The site on this target sets two chemical demands at once. One stretch is crowded with acids (Glu51, Glu74, Asp75, Glu78 and Glu79) around the exposed ring of Trp76. Beside it lie greasy, aromatic surfaces: Tyr18, Trp21, Val22, Trp45 and Phe47 on one side, and Ala82, Asn83, Leu97, Phe99, His100 and Phe110 on the other. A binder has to answer the negative charge and also cover the rings. The target is XisI from Cyanophyceae, and the binder is a 90-residue minibinder. Structures and rankings here are both computed, and no experiment stands behind either.

Target sequence: MAQLEKYRNSIKKVLTEYHKWVSGSANLDQESCLVFDEIHDQYFWLFMGWEGKKKIRNIQVHIRIKNDKIYIEEDWTEEGIANELLTEGVPKEDIVLAFHDPESRKFTEFAVV

Starting binder sequence: MSIPAKIVEEILAIETEEELREIVRKYRDHDSWGYRIILRAARLLGVKLEFPFMMPAKELAETVLQIREKIEKLSEEEIKKLEEELKKFP

Structure prediction before any mutation:
């Protein structure tokens, strides 16, 4: 319980820092959005807006908590969300690089499941 | 061949504007891992990155061309070192 709440706080902190950084940028056509569902442990950072006449909704990061581990389902950041979470003190055994197929995960330092 | 090595090879092989457009579309729209490798390569090679988020297609194209210019000046040993550094990001 206390550890799981720490993971939730770390996820929100990391995504909020990205949101704040981007919100300082001049981009009139797109808006940075955070969506935190702490009941079902689904966490999104996404861009909403327009590229010309095309409506966009581009997920930058999707994180969820499953079986007391942090699953990174989508990650478009340069540094990588896993590295941000390691800096927050999340052990690598509790992080799954879920944007990799399960076989590819075996060749990483992170959890497979 | 590793994913970073495949991307380096694709970038070095660009000869036409159409080929550049296809690489940009692939990595900007469909391949987050490859996109991140390109961003990290730019950083390691000293190519300026001004976007903390998804680059517009034009900006990514310019970044890819700058990366190619840098890599063309590297020895085989330096390219292998770059590729090994690119494998280190989760």
């Amino acid at each position: 319980m206390a550890q799981l709440e720490k993971y939730r706080n770390s996820i929100k902190k990391v995504l909020t820092e990205y949101h704040k950084w981007v919100s300082g940028s001049a981009n009139l056509d797109q808006e940075s959005c955070l969506v935190f569902d702490e009941i079902h442990d689904q966490y999104f950072w996404l861009f909403m807006g327009w590229e010309g006449k095309k409506k966009i909704r581009n997920i930058q990061v999707h994180i969820r908590i499953k079986n007391d581990k942090i699953y990174i389902e989508e990650d478009w950041t340069e540094e990588g969300i896993a590295n941000e979470l390691l800096t927050e003190g999340v052990p690598k055994e509790d992080i799954v690089l879920a944007f990799h197929d399960p076989e590819s995960r075996k060749f990483t330092e992170f959890a497979v499941v | 061949m590793s994913i970073p090595a495949k991307i380096v090879e694709e970038i070095l092989a660009i000869e036409t504007e159409e080929e550049l457009r296809e690489i940009v579309r692939k990595y900007r729209d469909h391949d987050s891992w490859g996109y991140r490798i390109i961003l990290r390569a730019a950083r390691l090679l000293g190519v300026k990155l001004e976007f903390p988020f998804m680059m517009p297609a034009k900006e990514l194209a310019e970044t890819v061309l700058q990366i190619r210019e840098k890599i063309e000046k590297l020895s085989e040993e330096e390219i292998k070192k770059l590729e090994e550094e690119l494998k280190k990001f989760p």

The starting binder is the first running best. Each candidate is compared with the running best of its moment, and replaces it only if it ranks higher.

Q: Arg40 sits on the binder's helix 3, facing the target's acids. Does Arg40 to Met weaken or strengthen binding to the target?

A: It is predicted to weaken it. Arg40 forms a salt bridge with the target's Glu79, while Met40 only grazes Glu78. The likely reason is charge: Met has none to offer an acid. The running best keeps Arg40.

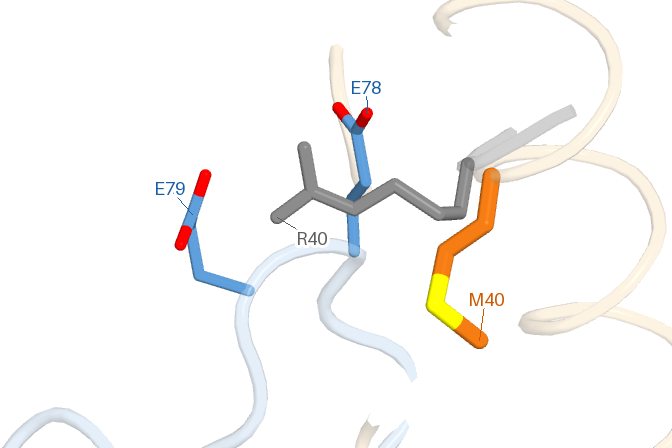
The substitution Arg40 to Met near the target's Glu78 and Glu79, with the old side chain gray, the new one orange and the target blue. These views use one predicted model apiece and draw its polar contacts as dashes; the text counts only contacts that most of the models share.

Q: At the same position, does Arg40 to Phe do anything to binding at all?

A: Yes, it is predicted to weaken it, and by a wide margin. The salt bridge to Glu79 belongs to the Arg; with Phe40 the computation settles on no trustworthy placement, so there are no new contacts to read. An uncharged ring probably makes a poor partner for paired acids. Arg40 stays.

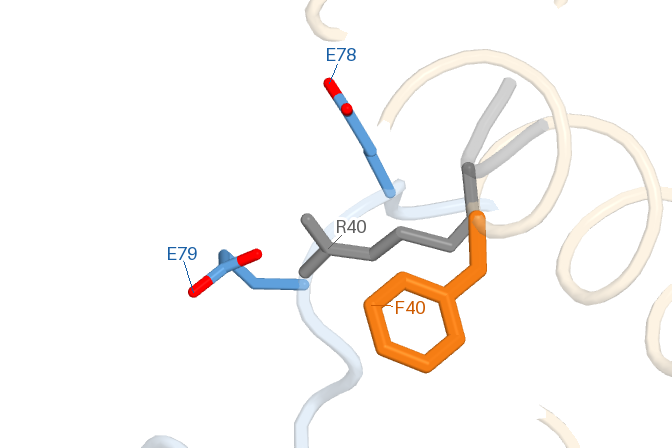
The substitution Arg40 to Phe, shown with the target's Glu78 and Glu79.

Q: Pro90 is the binder's last residue, in a loop. After Pro90 to Leu, does the binder bind the target more or less avidly?

A: Less avidly, by prediction. Pro90 rests against the target's Ala82, Asn83 and Phe110; Leu90 keeps only Phe110. Elsewhere, the binder's Phe53 gains Trp21 and Trp45, and Pro52 gains a backbone-to-backbone hydrogen bond with Glu78, but Ser32 loses its hydrogen bond to Glu74. The lost coverage at the chain's end may outweigh the gains. Pro90 stays.

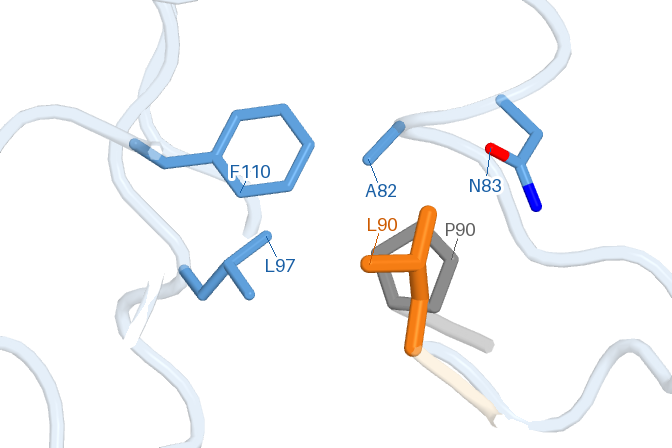
The substitution Pro90 to Leu beside the target's Ala82, Asn83, Leu97 and Phe110.

Q: Tyr35, on helix 3, lies against the target's Trp76. Can the Tyr35 to Phe variant out-bind the running best?

A: Yes, the prediction says it can. Phe35 still lies against Trp76, so the ring contact survives without the hydroxyl, which has no recorded partner on the target. Shedding an unpaired polar group against a Trp is a plausible benefit. Other contacts shift too: Arg40 gains a hydrogen bond to the backbone of Glu78, Phe53 reaches Tyr18 and Trp21, and Met54 leaves Trp76. Phe35 is carried forward.

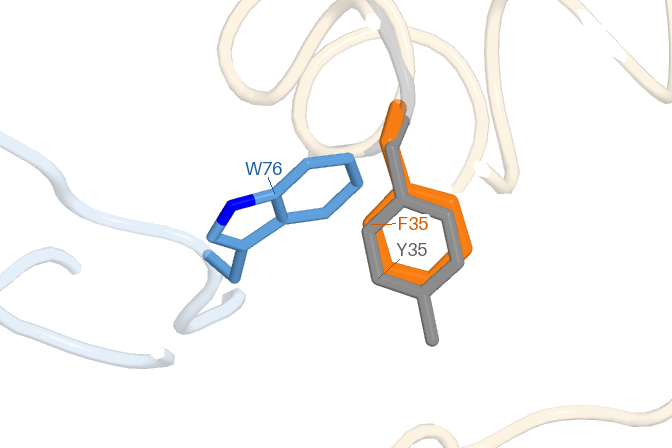
The substitution Tyr35 to Phe at the target's Trp76.

Q: Trp33, also on helix 3, covers the target's Phe99 and His100. What does Trp33 to Tyr do to binding?

A: It is predicted to strengthen it. Tyr33 touches the same two residues with a smaller ring that also carries a hydroxyl, which may suit a patch pairing a greasy Phe with a polar His. The contacts themselves don't show the advantage: none is gained, and Arg40 gives up its hydrogen bond to the backbone of Glu78. The running best now has Tyr33 and Phe35.

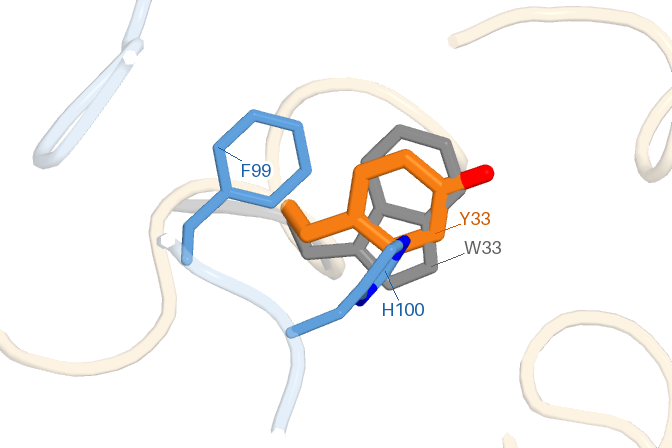
The substitution Trp33 to Tyr beside the target's Phe99 and His100.

Q: Ile3 is on helix 1, at the rim of the interface. Is there cause to worry that Ile3 to Lys wrecks binding?

A: Yes, binding is predicted to worsen, and by a wide margin. Ile3 makes only slight contact with the target's His100, and Lys3 holds no steady contact at all. Met54 also loses Gln30. Those losses look too small for the size of the drop; a charge may be unwelcome where a greasy side chain sat, perhaps for the sake of the binder's own fold, though the contacts can't confirm it. Ile3 stays.

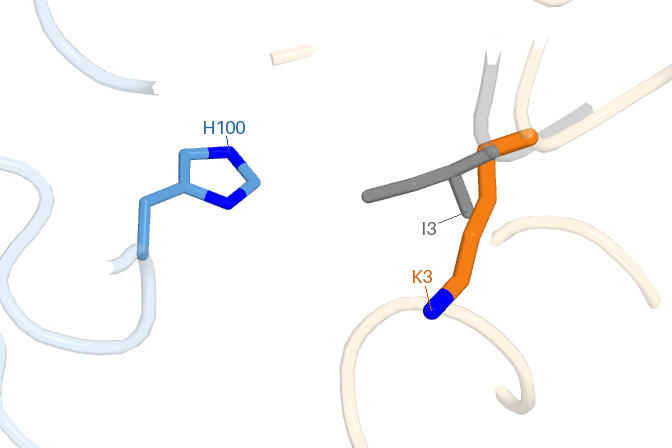
The substitution Ile3 to Lys near the target's His100.

Q: This candidate combines Asp29 to Met on helix 2 with Tyr33 to Trp and Leu39 to Lys on helix 3. Do the three together weaken or strengthen binding to the target?

A: They are predicted to weaken it greatly. Yet the contacts hardly move: residue 29 still just brushes the target's Trp76, Trp33 covers Phe99 and His100 as Tyr33 did, and Lys39 lies against Glu78 as Leu39 did. The contacts don't explain the fall, and the blame can't be divided among the three. All three are dropped.

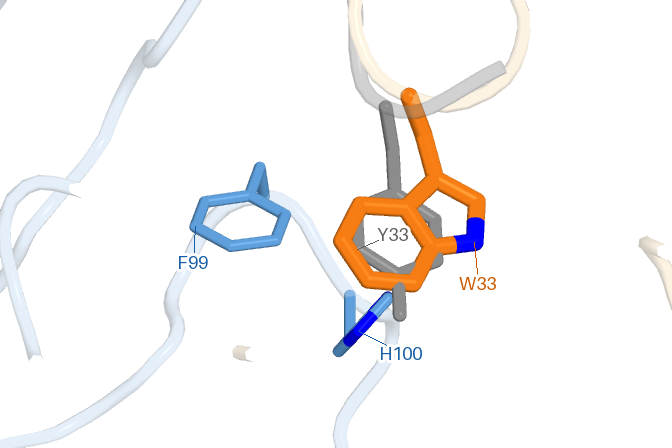
The substitution Tyr33 to Trp beside the target's Phe99 and His100.

Q: Arg36, at the middle of helix 3, meets the target's acidic stretch. Does Arg36 to Ala do anything to binding at all?

A: Yes, it is predicted to weaken it severely. Arg36 lies along Asp75, Trp76 and Thr77, forms a salt bridge with Asp75, and hydrogen-bonds to the backbone of Thr77. Ala36 merely skims Thr77 and Glu78. Arg40 picks up contact with Glu78, including a hydrogen bond to its backbone, but this doesn't seem to compensate. Ala is probably too short and too neutral to do the Arg's work. Arg36 stays.

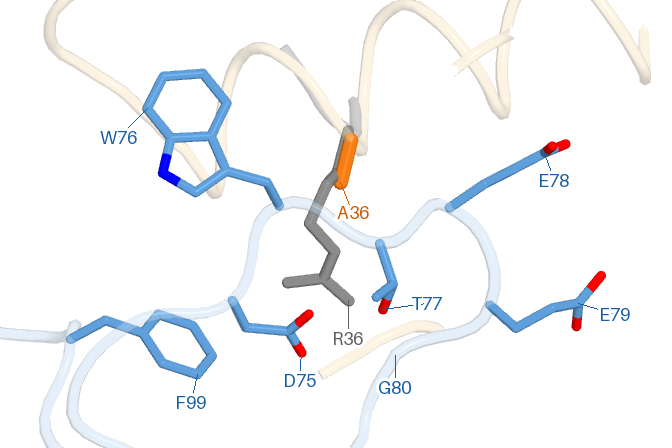
The substitution Arg36 to Ala among the target's Asp75, Trp76, Thr77, Glu78, Glu79, Gly80 and Phe99.

Q: Met54 sits in a binder loop against the target's Gln30 and Phe47. After Met54 to Lys, does the binder bind the target more or less avidly?

A: Less avidly, the model expects. Lys54 leaves Gln30 and Phe47 for Asn58 and Trp76, and its backbone hydrogen-bonds to Gln60. Phe53 gains Gln60 and Pro52 gains a backbone-to-backbone hydrogen bond with Glu78, while Ser32 loses its hydrogen bond to Glu74. A charged side chain is likely a poor match for the greasy Phe47. Met54 stays.

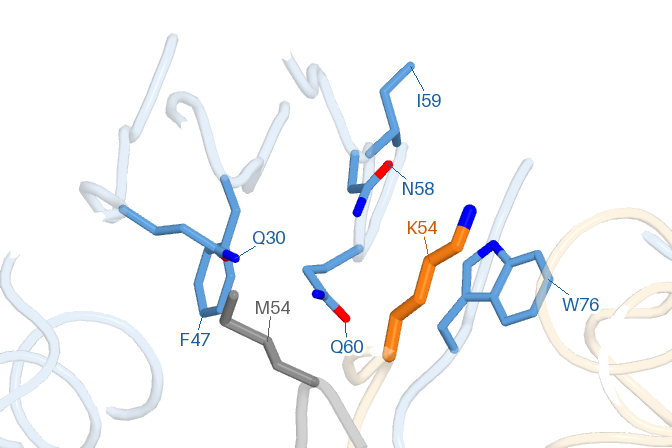
The substitution Met54 to Lys near the target's Gln30, Phe47, Asn58, Ile59, Gln60 and Trp76.

Q: The next candidate joins Ser32 to Gln and Phe35 to Lys, both on helix 3, with Met54 to Phe in the loop. Can this variant out-bind the running best?

A: No, it is predicted to fall far short. Gln32 touches Asp75 and Trp76 but lacks Ser32's hydrogen bond to Glu74. Lys35 still lies against Trp76, without an aromatic ring to offer it. Phe54 actually widens its contact, reaching Val22 and Asn27 as well as Gln30 and Phe47. Arg28 loses its salt bridge with Glu51, a plausible part of the cost, but no single substitution can be blamed. The running best is unchanged.

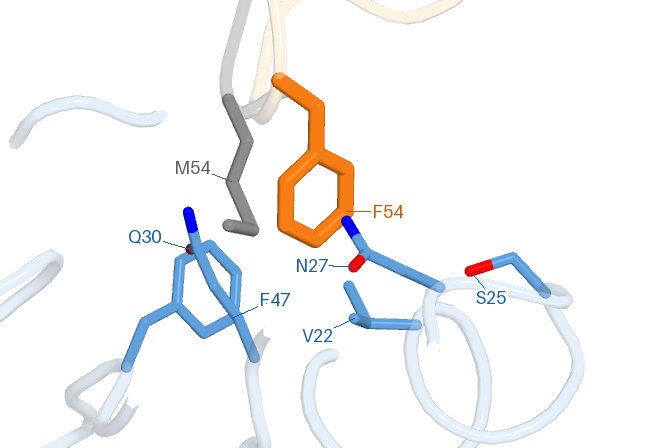
The substitution Met54 to Phe near the target's Val22, Ser25, Asn27, Gln30 and Phe47.

Q: What does the combination of His30 to Leu on helix 2, Tyr33 to Gln on helix 3 and Pro90 to Leu at the chain's end do to binding?

A: It is predicted to weaken it greatly. Residue 30 brushes Trp76 either way. Gln33 keeps His100 but loses Phe99, and Leu90 loses all steady contact, where Pro90 covers Ala82, Asn83 and Phe110. Arg36 also loses its salt bridge with Asp75, and Arg28 ends up near the target's Lys54, a like charge. Lost ring and charge contacts probably both matter, but their shares can't be separated. None of the three is kept.

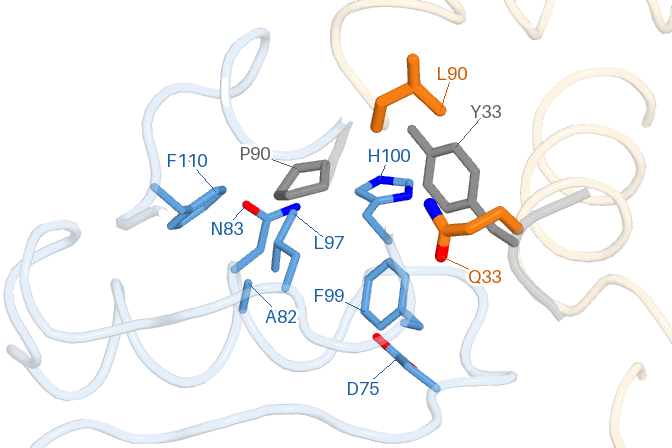
The substitutions Pro90 to Leu and Tyr33 to Gln, with the target's Asp75, Ala82, Asn83, Leu97, Phe99, His100 and Phe110.

Q: Tyr27 is on helix 2, at the interface's margin. Is there cause to worry that Tyr27 to Thr wrecks binding?

A: Some: binding is predicted to worsen, though not drastically. Both Tyr27 and Thr27 make only glancing contact with the target's Trp76, so the contacts leave the result unexplained. Losing a large aromatic side chain could matter within the binder itself, but that is a guess. Tyr27 stays.

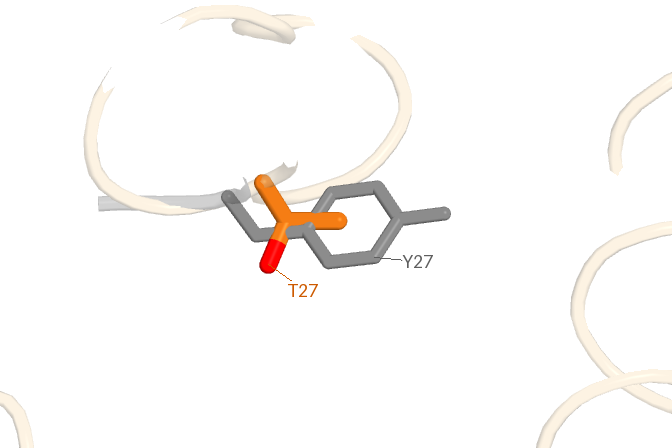
The substitution Tyr27 to Thr, with no target residue close enough to be drawn.

Q: Returning to helix 3, does Arg36 to Glu weaken or strengthen binding to the target?

A: It is predicted to weaken it drastically. Arg36 holds the salt bridge with Asp75, the hydrogen bond to Thr77's backbone and the contact with Trp76. With Glu36 the model gives no dependable placement, so its contacts can't be described. Reversing the charge beside Asp75 should bring repulsion in place of attraction. Arg36 stays.

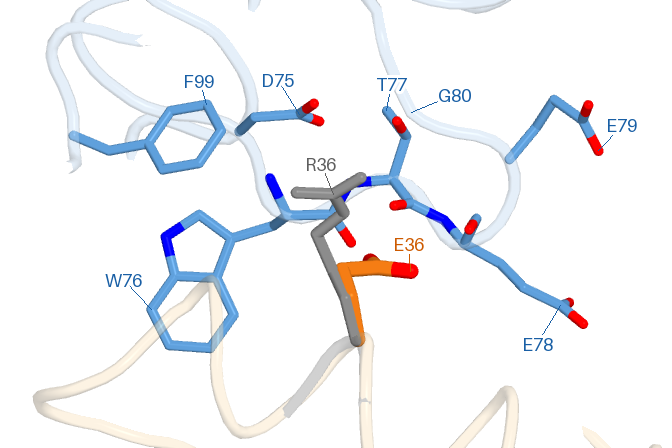
The substitution Arg36 to Glu, laid onto the earlier design's pose, with the target's Asp75, Trp76, Thr77, Glu78, Glu79, Gly80 and Phe99.

Q: Arg28, on helix 2, forms a salt bridge with the target's Glu51. Does Arg28 to Glu do anything to binding at all?

A: Yes, it is predicted to weaken it by a wide margin. Again the computation offers no reliable placement for the variant. The likely cause is simple: an acid facing Glu51 repels where the Arg attracts. Arg28 stays.

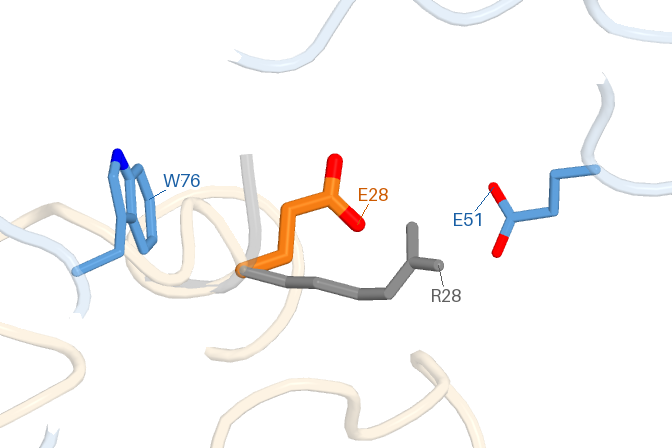
The substitution Arg28 to Glu, laid onto the earlier design's pose, with the target's Glu51 and Trp76.

Q: Another candidate brings together Ile3 to Met on helix 1, Asp31 to Ile in a loop and Ser32 to Met on helix 3. After these, does the binder bind the target more or less avidly?

A: Less avidly, by prediction. Met32 spreads over Glu74, Asp75, Trp76 and Phe99 but gives up Ser32's hydrogen bond to Glu74. Met3 loses the faint touch on His100, and Ile31 brushes Trp76 as Asp31 did. Arg40 and Pro52 gain polar contacts with Glu78 and Glu79, yet Met54 lets go of Gln30 and Phe47, which may be part of the cost. The substitutions can't be judged singly, and none is kept.

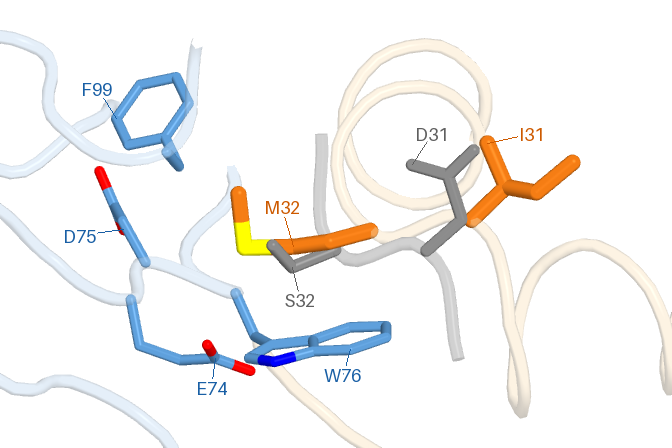
The substitutions Ser32 to Met and Asp31 to Ile near the target's Glu74, Asp75, Trp76 and Phe99.

Q: This candidate pairs Ser32 to Ala on helix 3 with two substitutions away from the target, Arg25 to Glu on helix 2 and Thr63 to Ile on helix 4. Can it out-bind the running best?

A: Yes, by prediction it can. Ala32 gives up the hydrogen bond to Glu74 and keeps its contact with Trp76. Residues 25 and 63 have no steady contact with the target before or after, so any help from them would have to be indirect. The contacts don't explain the gain, and it belongs to the three together. All three are carried forward.

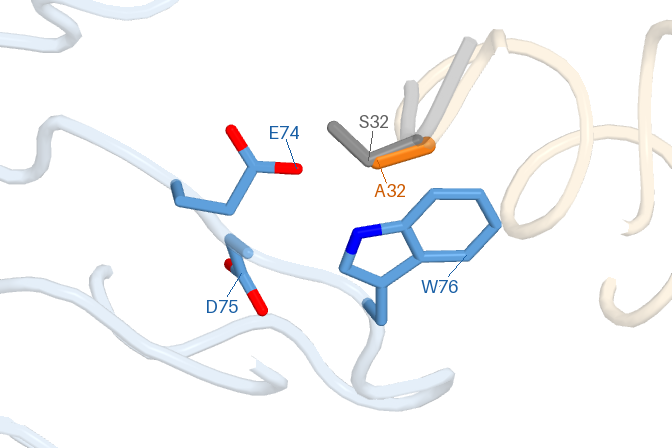
The substitution Ser32 to Ala near the target's Glu74, Asp75 and Trp76.

This last candidate is the overall best, predicted to bind far better than the starting binder. It carries Glu25, Ala32, Tyr33, Phe35 and Ile63.

Final binder sequence: MSIPAKIVEEILAIETEEELREIVEKYRDHDAYGFRIILRAARLLGVKLEFPFMMPAKELAEIVLQIREKIEKLSEEEIKKLEEELKKFP

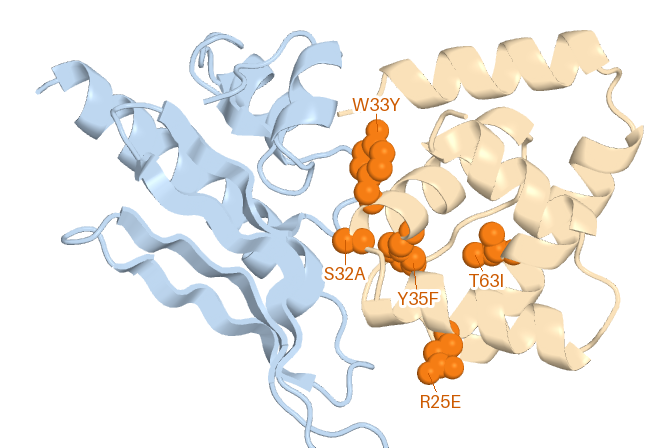
The whole final complex, with the target pale blue, the binder pale orange and the side chains that differ from the start as orange spheres.

Q: What, then, does this target want from a binder?

A: The predictions favor a row of positive charges facing the acids. Arg28 answers Glu51, Arg36 answers Asp75 and the backbone of Thr77, Arg40 answers Glu79, and Arg43, never varied here, answers Glu78. At 28 and 36 an acid is predicted to be very costly; at 36 even Ala is, and at 40 neither Met nor Phe replaces the Arg.

Between the charges, they favor flat aromatic side chains: Phe at 35 against Trp76, better than Tyr, and Tyr at 33 against Phe99 and His100, better than Trp. In the loop, Phe51, Pro52 and Phe53 cover the greasy surface around Trp21, Val22 and Phe47 and are never varied. Met54 beside them is preferred to Lys, while Phe there is seen only in a losing combination. Pro90 is preferred to Leu at the chain's end.

Position 32 is less certain. Ala appears in a winning combination, Gln and Met in losing ones, so a small side chain looks acceptable but isn't proven best. Ile3 and Tyr27 barely meet the target, yet Lys at 3 and Thr at 27 are both predicted to hurt, so residues at the margin deserve care too. Above all, avoid placing acids against this acidic stretch, trading its Arg partners for neutral side chains, or putting a charge against the greasy pocket.